The target is a bacterial DnaJ domain-containing protein, possibly a single domain of it.

Target sequence: MHTVKLNGKEIKLFRDEVASHQKLAELIRKAERKCLRQLNLEDSATKAEIKARFKDLVKRHHPDLNRGDRRSEDKLREVIQAYNYLKQAGLV

Starting nanobody, numbered sequentially along the chain: QVQLQESGGGLVQAGGSLRLSCAASGSISIGYAAGWYRQAPGKQREFVAISVMEFAFYAGSVKGRFTISRDNAKNTVYLQMNSLEPEDTAVYYCNVLDPRGNYWGQGTQVTVSA

All structures and outcomes here are computer predictions, and none was measured in the lab.

## Variant 1: E54I

What happens when E54I puts a hydrophobic side chain in the binder's CDR2?

Result: The variant ranks lower than the starting design. Binder E54 forms a salt bridge with target K34, which isoleucine cannot do. The variant has no reliable modelled pose, so the lost charge pairing is only a likely cause. The starting design remains the current lead.

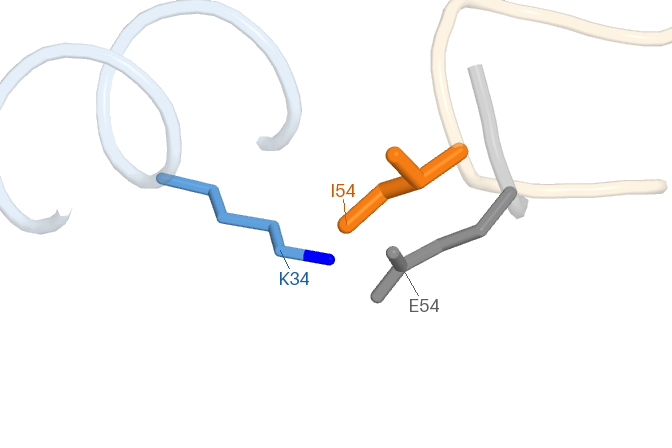
E54I laid onto the earlier pose beside target K34, with the old side chain gray, the new one orange and target residues blue. The close-ups each come from a single predicted structure, whose polar contacts are dashed; the text counts only contacts that most of the models share.

## Variant 2: I28V

Does shortening a CDR1 side chain with I28V matter?

Result: The ranking hardly moves. Neither residue at binder position 28 touches the target consistently. A few contacts drop out elsewhere, including the salt bridge from binder R45 to target E17, at no apparent cost. The swap is not kept.

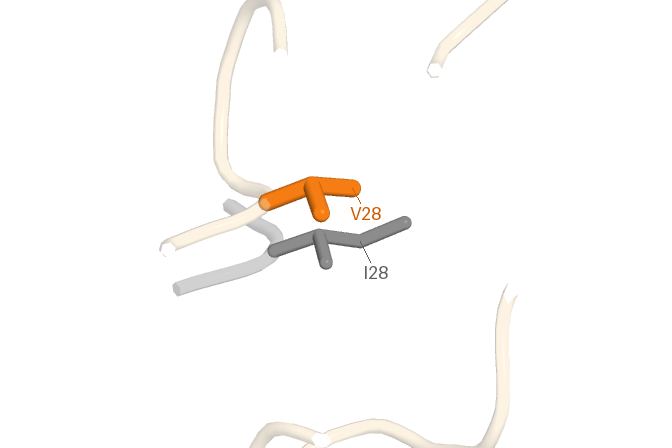
The binder's I28V swap, with no target residue near enough to draw.

## Variant 3: V52Y

How does V52Y in CDR2 fare?

Result: It is predicted to bind far worse and is dropped. Binder V52 sits against target L27, I28 and Y85, a hydrophobic patch suited to a compact side chain. Tyrosine is probably too large for the space, though the variant's pose is too uncertain to confirm a clash.

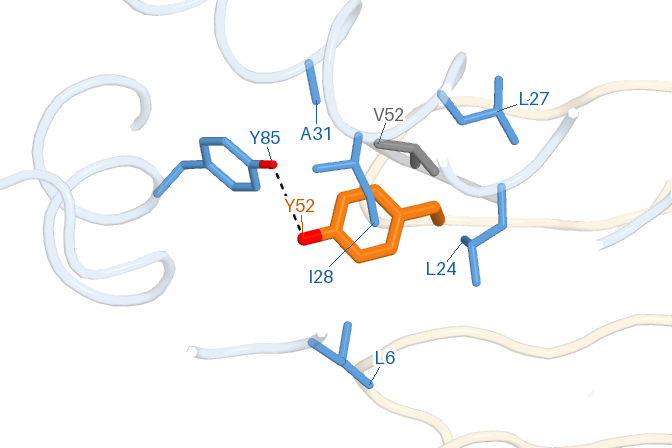
V52Y with target L24, L27, I28, A31 and Y85.

## Variant 4: Y32T/N102F

What comes of pairing swaps in CDR1 and CDR3, Y32T/N102F?

Result: Predicted affinity decreases sharply, and the current lead stays. Binder Y32 rests against target K9, I28, Y85, Q88 and A89, with backbone hydrogen bonds to Y85 and Q88. Binder N102 only grazes target I11 and K12. Threonine probably leaves much of the tyrosine's space empty, but no dependable pose emerges, and the phenylalanine may share the blame.

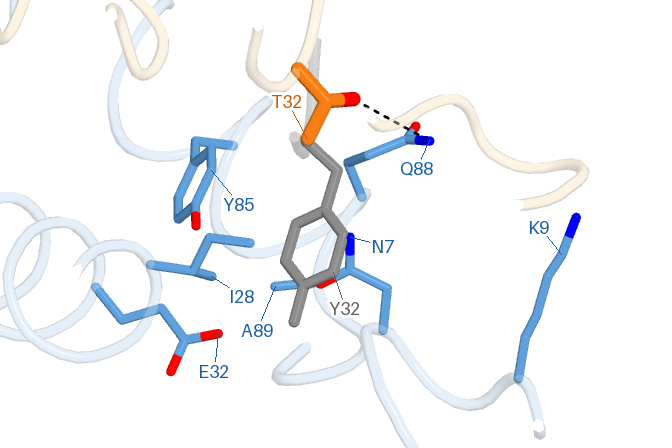
Y32T with target K9, I28, Y85, Q88 and A89.

## Variant 5: Y32S/D98Q

What about Y32S/D98Q, in the same two loops?

Result: This pair ranks far lower and is discarded. Binder D98 makes only a glancing contact with target K9, whereas binder Y32 is closely packed. The variant cannot be placed with confidence. Both pairs that make position 32 small and polar do badly, which suggests that it needs hydrophobic bulk, although neither isolates the swap.

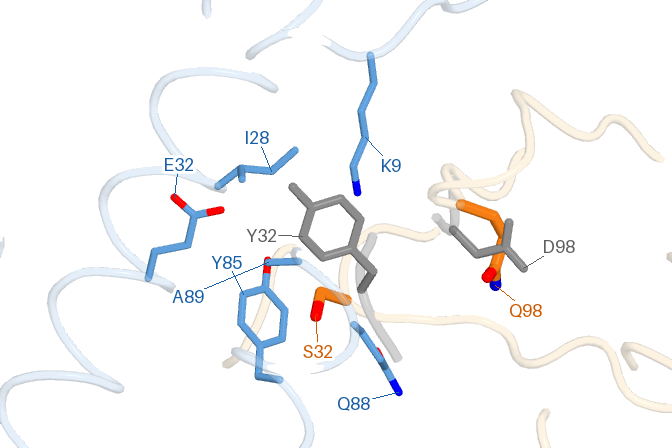
Y32S/D98Q laid onto the earlier pose, near target K9, I28, Y85, Q88 and A89.

## Variant 6: N102S

What does N102S do in CDR3?

Result: The predicted effect is neutral. Like the asparagine, binder S102 just brushes target I11 and K12, and it also comes near L13 and E17. Such loose contact probably lets either small polar residue serve. The current lead keeps N102.

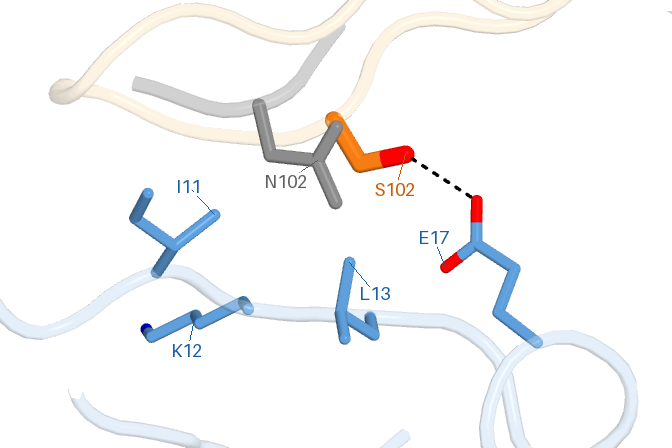
N102S with target I11, K12, L13 and E17.

## Variant 7: E54Y/L97F

How do two aromatic swaps, E54Y/L97F, affect the design?

Result: The variant is predicted to bind worse and is set aside. Binder Y54 gives up the salt bridge to target K34, instead hydrogen bonding to Q38 and touching Q81. Binder F97 meets target L24 and I28, where the leucine met I11. The pose shifts, and binder S29 and Y32 lose hydrogen bonds to target Q88 and Y85, respectively. The new contacts apparently do not cover these losses.

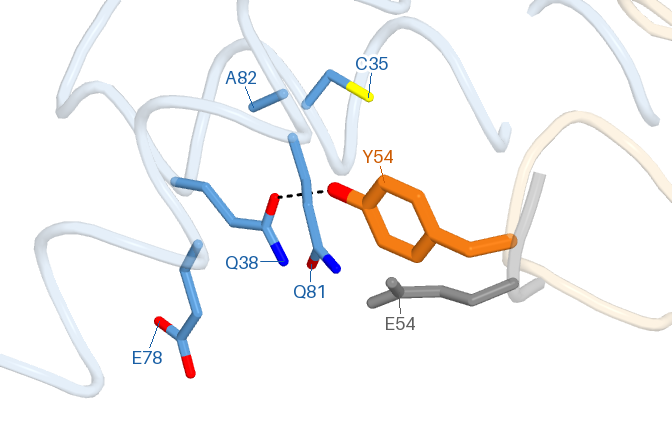
E54Y near target Q38, E78 and Q81, with the old binder laid onto the new pose.

## Variant 8: E54Q/D98E

What follows from the conservative pair E54Q/D98E?

Result: The predicted effect is negative, so neither swap is kept. Binder Q54 has glutamate's shape without its charge, and it leaves target K34 for Q38, Q81 and Y85. Binder E98 only skims target L6 and I11. The pose shifts again, pulling binder Y32 off target Y85. The missing charge is a plausible cause, though D98E may contribute.

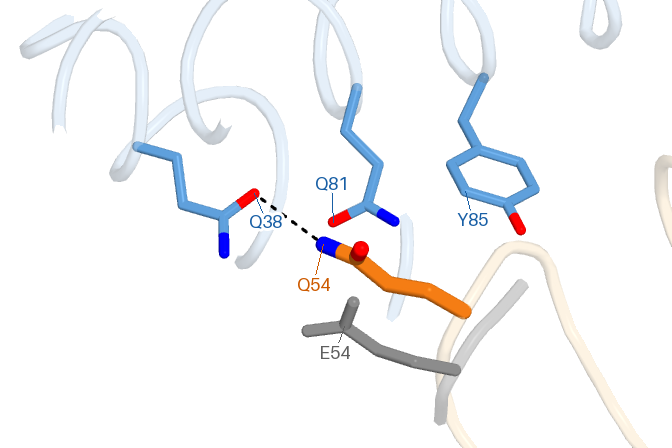
E54Q near target Q38, Q81 and Y85, with the old binder laid onto the new pose.

## Variant 9: E54S

How does E54S perform alone?

Result: It ranks lower, and E54 stays. Binder S54 loses the salt bridge to target K34 and scarcely reaches Q81 and Y85. The pose moves, costing the same two CDR1 hydrogen bonds as in variant 7. Hydrophobic, aromatic and polar replacements all accompany a drop, suggesting that the negative charge helps hold the binder in position.

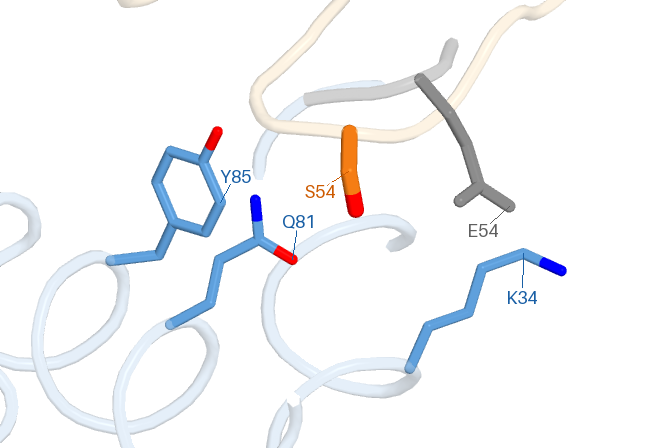
E54S with target K34, Q81 and Y85.

## Variant 10: F57D/P99Q

What is the effect of F57D/P99Q, in CDR2 and CDR3?

Result: Predicted affinity increases, and this variant becomes the current lead. Binder F57 lies against target K23, and aspartate keeps that contact while adding a salt bridge. Binder P99 rests on target Q88, while glutamine lightly touches K9, K87, Q88 and G90. An acid suits the lysine, and glutamine offers hydrogen bond donors that proline lacks, but neither swap can be credited alone.

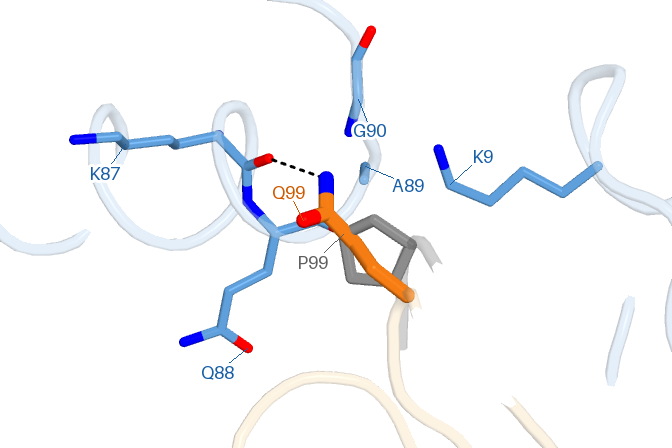
P99Q with target K9, K87, Q88, A89 and G90.

## Variant 11: S29K

Does a positive charge in CDR1, from S29K, make a difference?

Result: The variant ranks level with the current lead and is not adopted. Serine and lysine at binder position 29 both make only faint contact with target Q88. The salt bridge from binder D57 to target K23 disappears in this model, a reason for caution about how much it contributes.

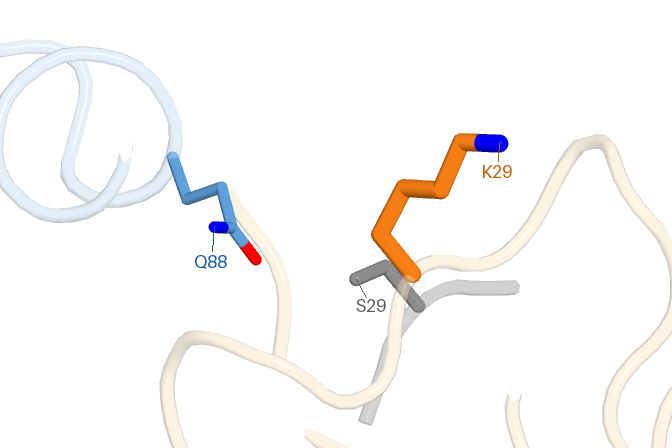
S29K beside target Q88.

## Variant 12: M53Y

What does M53Y do in CDR2?

Result: The variant is predicted to bind better and takes over as the current lead. Binder M53 touches target A31, C35 and Y85. Tyrosine keeps all three, adds K34, Q38, Q81 and A82, and hydrogen bonds to Q38. The ring appears to fill the groove between two target helices more completely, with a hydroxyl that suits its polar rim.

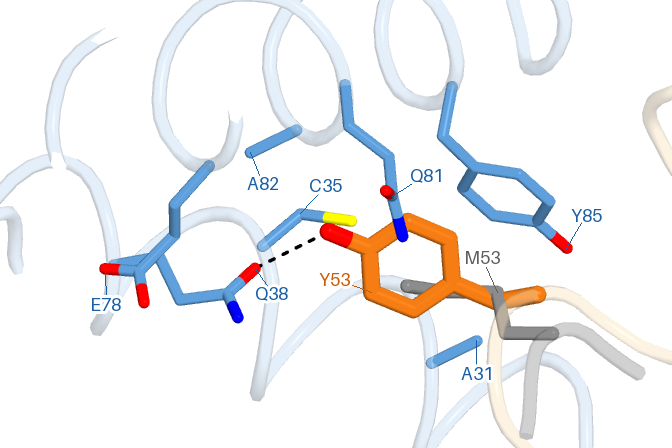
M53Y with target A31, C35, Q38, Q81, A82 and Y85.

## Variant 13: L97H

How does the design respond to L97H in CDR3?

Result: Predicted affinity is essentially unchanged. Binder L97 contacts target I11, while histidine leans on L24. One hydrophobic partner replaces another, apparently an even trade. The current lead retains leucine.

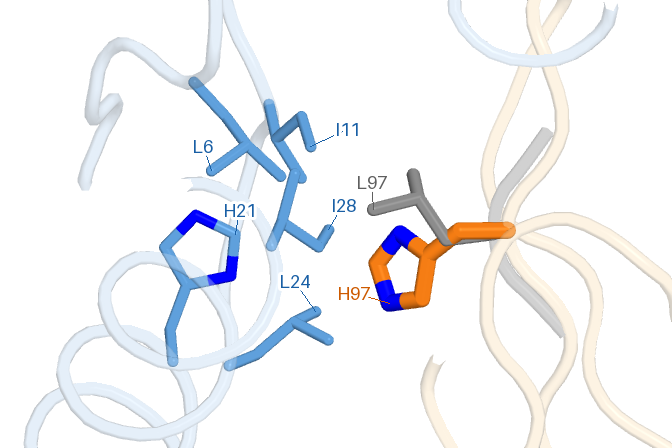
L97H with target L6, I11, H21, L24 and I28.

## Variant 14: Y32L

What happens with Y32L in CDR1?

Result: It ranks about the same, and Y32 stays. Binder L32 preserves the packing against target I28, Y85 and A89 and the backbone hydrogen bond to Y85. It loses target Q88, which binder S29 picks up with a hydrogen bond. Taken with the threonine and serine variants, this suggests that position 32 needs a sizeable hydrophobic side chain but can do without a ring.

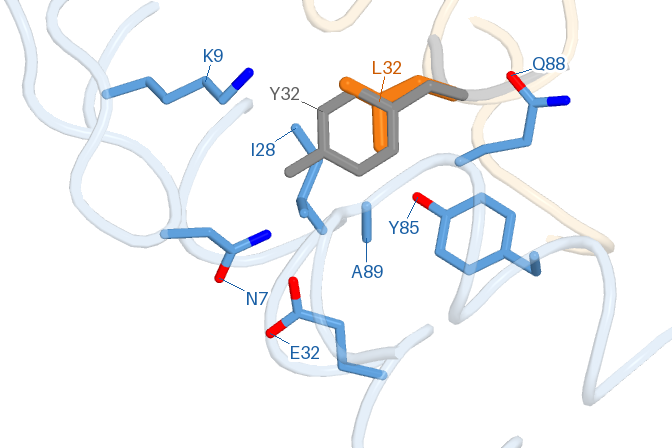
Y32L with target I28, Y85, Q88 and A89.

## Variant 15: Y53N

Where does Y53N in CDR2 leave the design?

Result: The predicted effect is strongly negative, so Y53 is retained. Binder N53 touches only target Y85, giving up the rest of the groove and the hydrogen bond to Q38. Tyrosine ranks above methionine and far above asparagine, which suggests that filling this space matters and that a short polar group is no substitute.

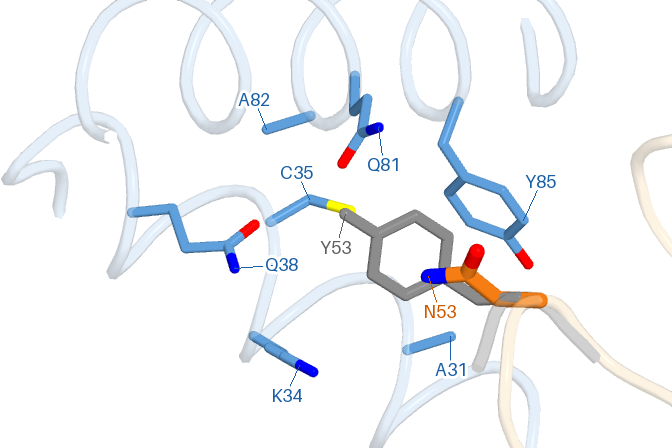
Y53N with target A31, K34, C35, Q38, Q81, A82 and Y85.

## Variant 16: I50W/V52W

What do two CDR2 tryptophans, I50W/V52W, bring?

Result: The variant is predicted to bind much worse and is dropped. In the current lead, binder I50 sits on target L24, and binder V52 on target L27 and I28. No trustworthy pose is found for the tryptophans. Crowding against the helix is a likely explanation, consistent with V52Y, but the part played by I50W is unknown.

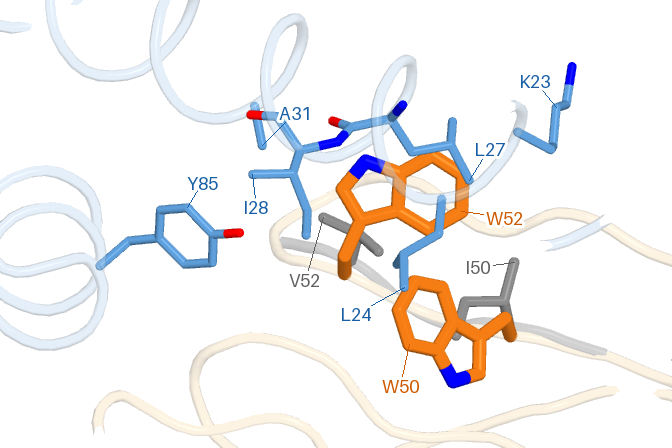
I50W/V52W laid onto the earlier pose, near target K23, L24, L27, I28, A31 and Y85.

## Variant 17: F55Y/Q99R

How does F55Y/Q99R, in CDR2 and CDR3, compare?

Result: The predicted effect is negligible, and neither swap is carried forward. Binder Y55 keeps the phenylalanine's contacts with target K30 and A31 but loses K34. In the current lead, binder Q99 hydrogen bonds to the backbone of target K87 and Q88, whereas arginine merely rests against Q88. The contacts do not explain why these losses have no visible cost.

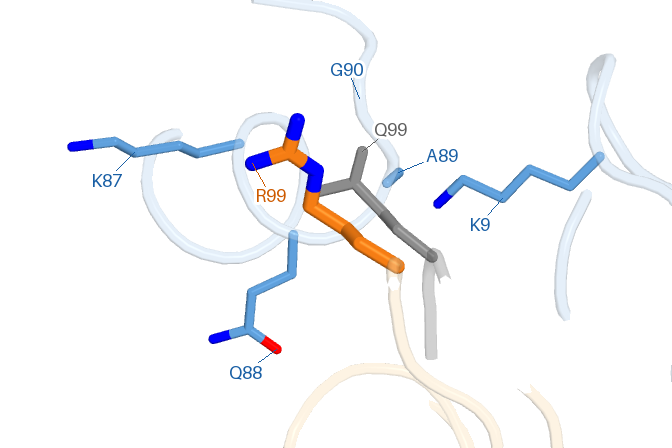
Q99R with target K9, K87, Q88, A89 and G90.

## Variant 18: R100T

Does removing a CDR3 charge with R100T change anything?

Result: The ranking holds steady, and the swap is not kept. Neither arginine nor threonine at binder position 100 makes lasting contact with the target, which probably explains the tolerance.

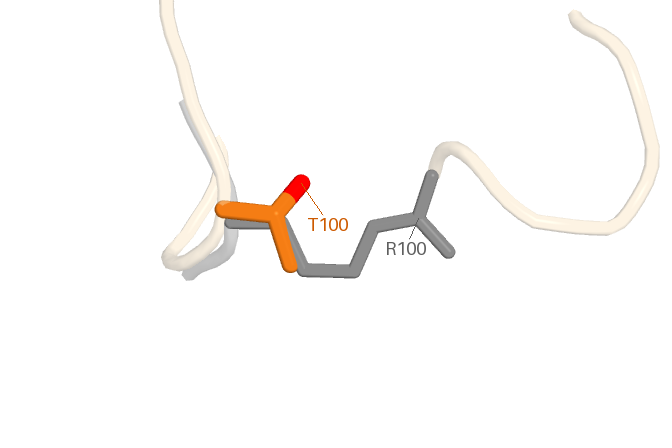
The binder's R100T swap, with no target residue within drawing range.

## The overall best design

Variant 12, carrying M53Y/F57D/P99Q, is the best design. It ranks far higher than the start, and its predicted interface is moderately confident.

Final sequence: QVQLQESGGGLVQAGGSLRLSCAASGSISIGYAAGWYRQAPGKQREFVAISVYEFADYAGSVKGRFTISRDNAKNTVYLQMNSLEPEDTAVYYCNVLDQRGNYWGQGTQVTVSA

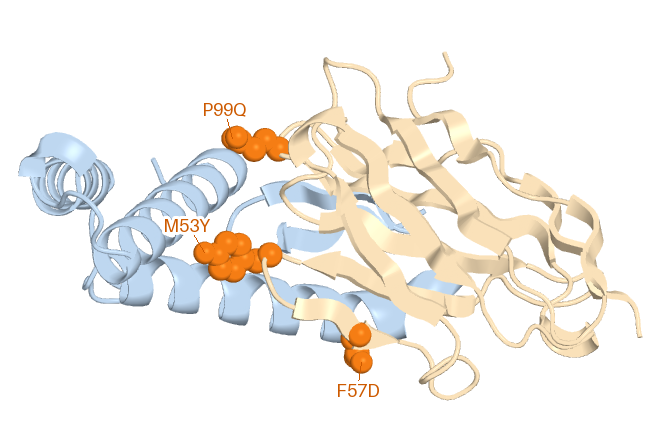
The final complex, with the target pale blue, the binder pale orange and the side chains changed by M53Y/F57D/P99Q as orange spheres.

## What the predictions favor

Binder CDR2 and position 32 carry much of the modelled interface. At binder position 53, the predictions favor a large side chain that fills the groove lined by target A31, C35, A82 and Y85, with tyrosine also hydrogen bonding to Q38. Binder position 32 suits tyrosine or leucine against target I28, Y85 and A89. Compact hydrophobic residues at binder positions 50 and 52 fit target L24, L27 and I28.

Around this core, the predictions favor glutamate at binder position 54, facing target K34, and accept either aromatic residue tried at 55. Binder D57 near target K23 and binder Q99 near target Q88 are favored as a pair. Binder framework residues Y37, R45, F47 and W104 contact target D16, E17 and S20, but their importance is untested. The swaps tried alone at binder positions 28, 29, 97, 100 and 102 make little difference.

In the binder, the predictions argue against bulky rings at 52, removing the charge at 54, a short polar residue at 53 and, probably, small polar residues at 32.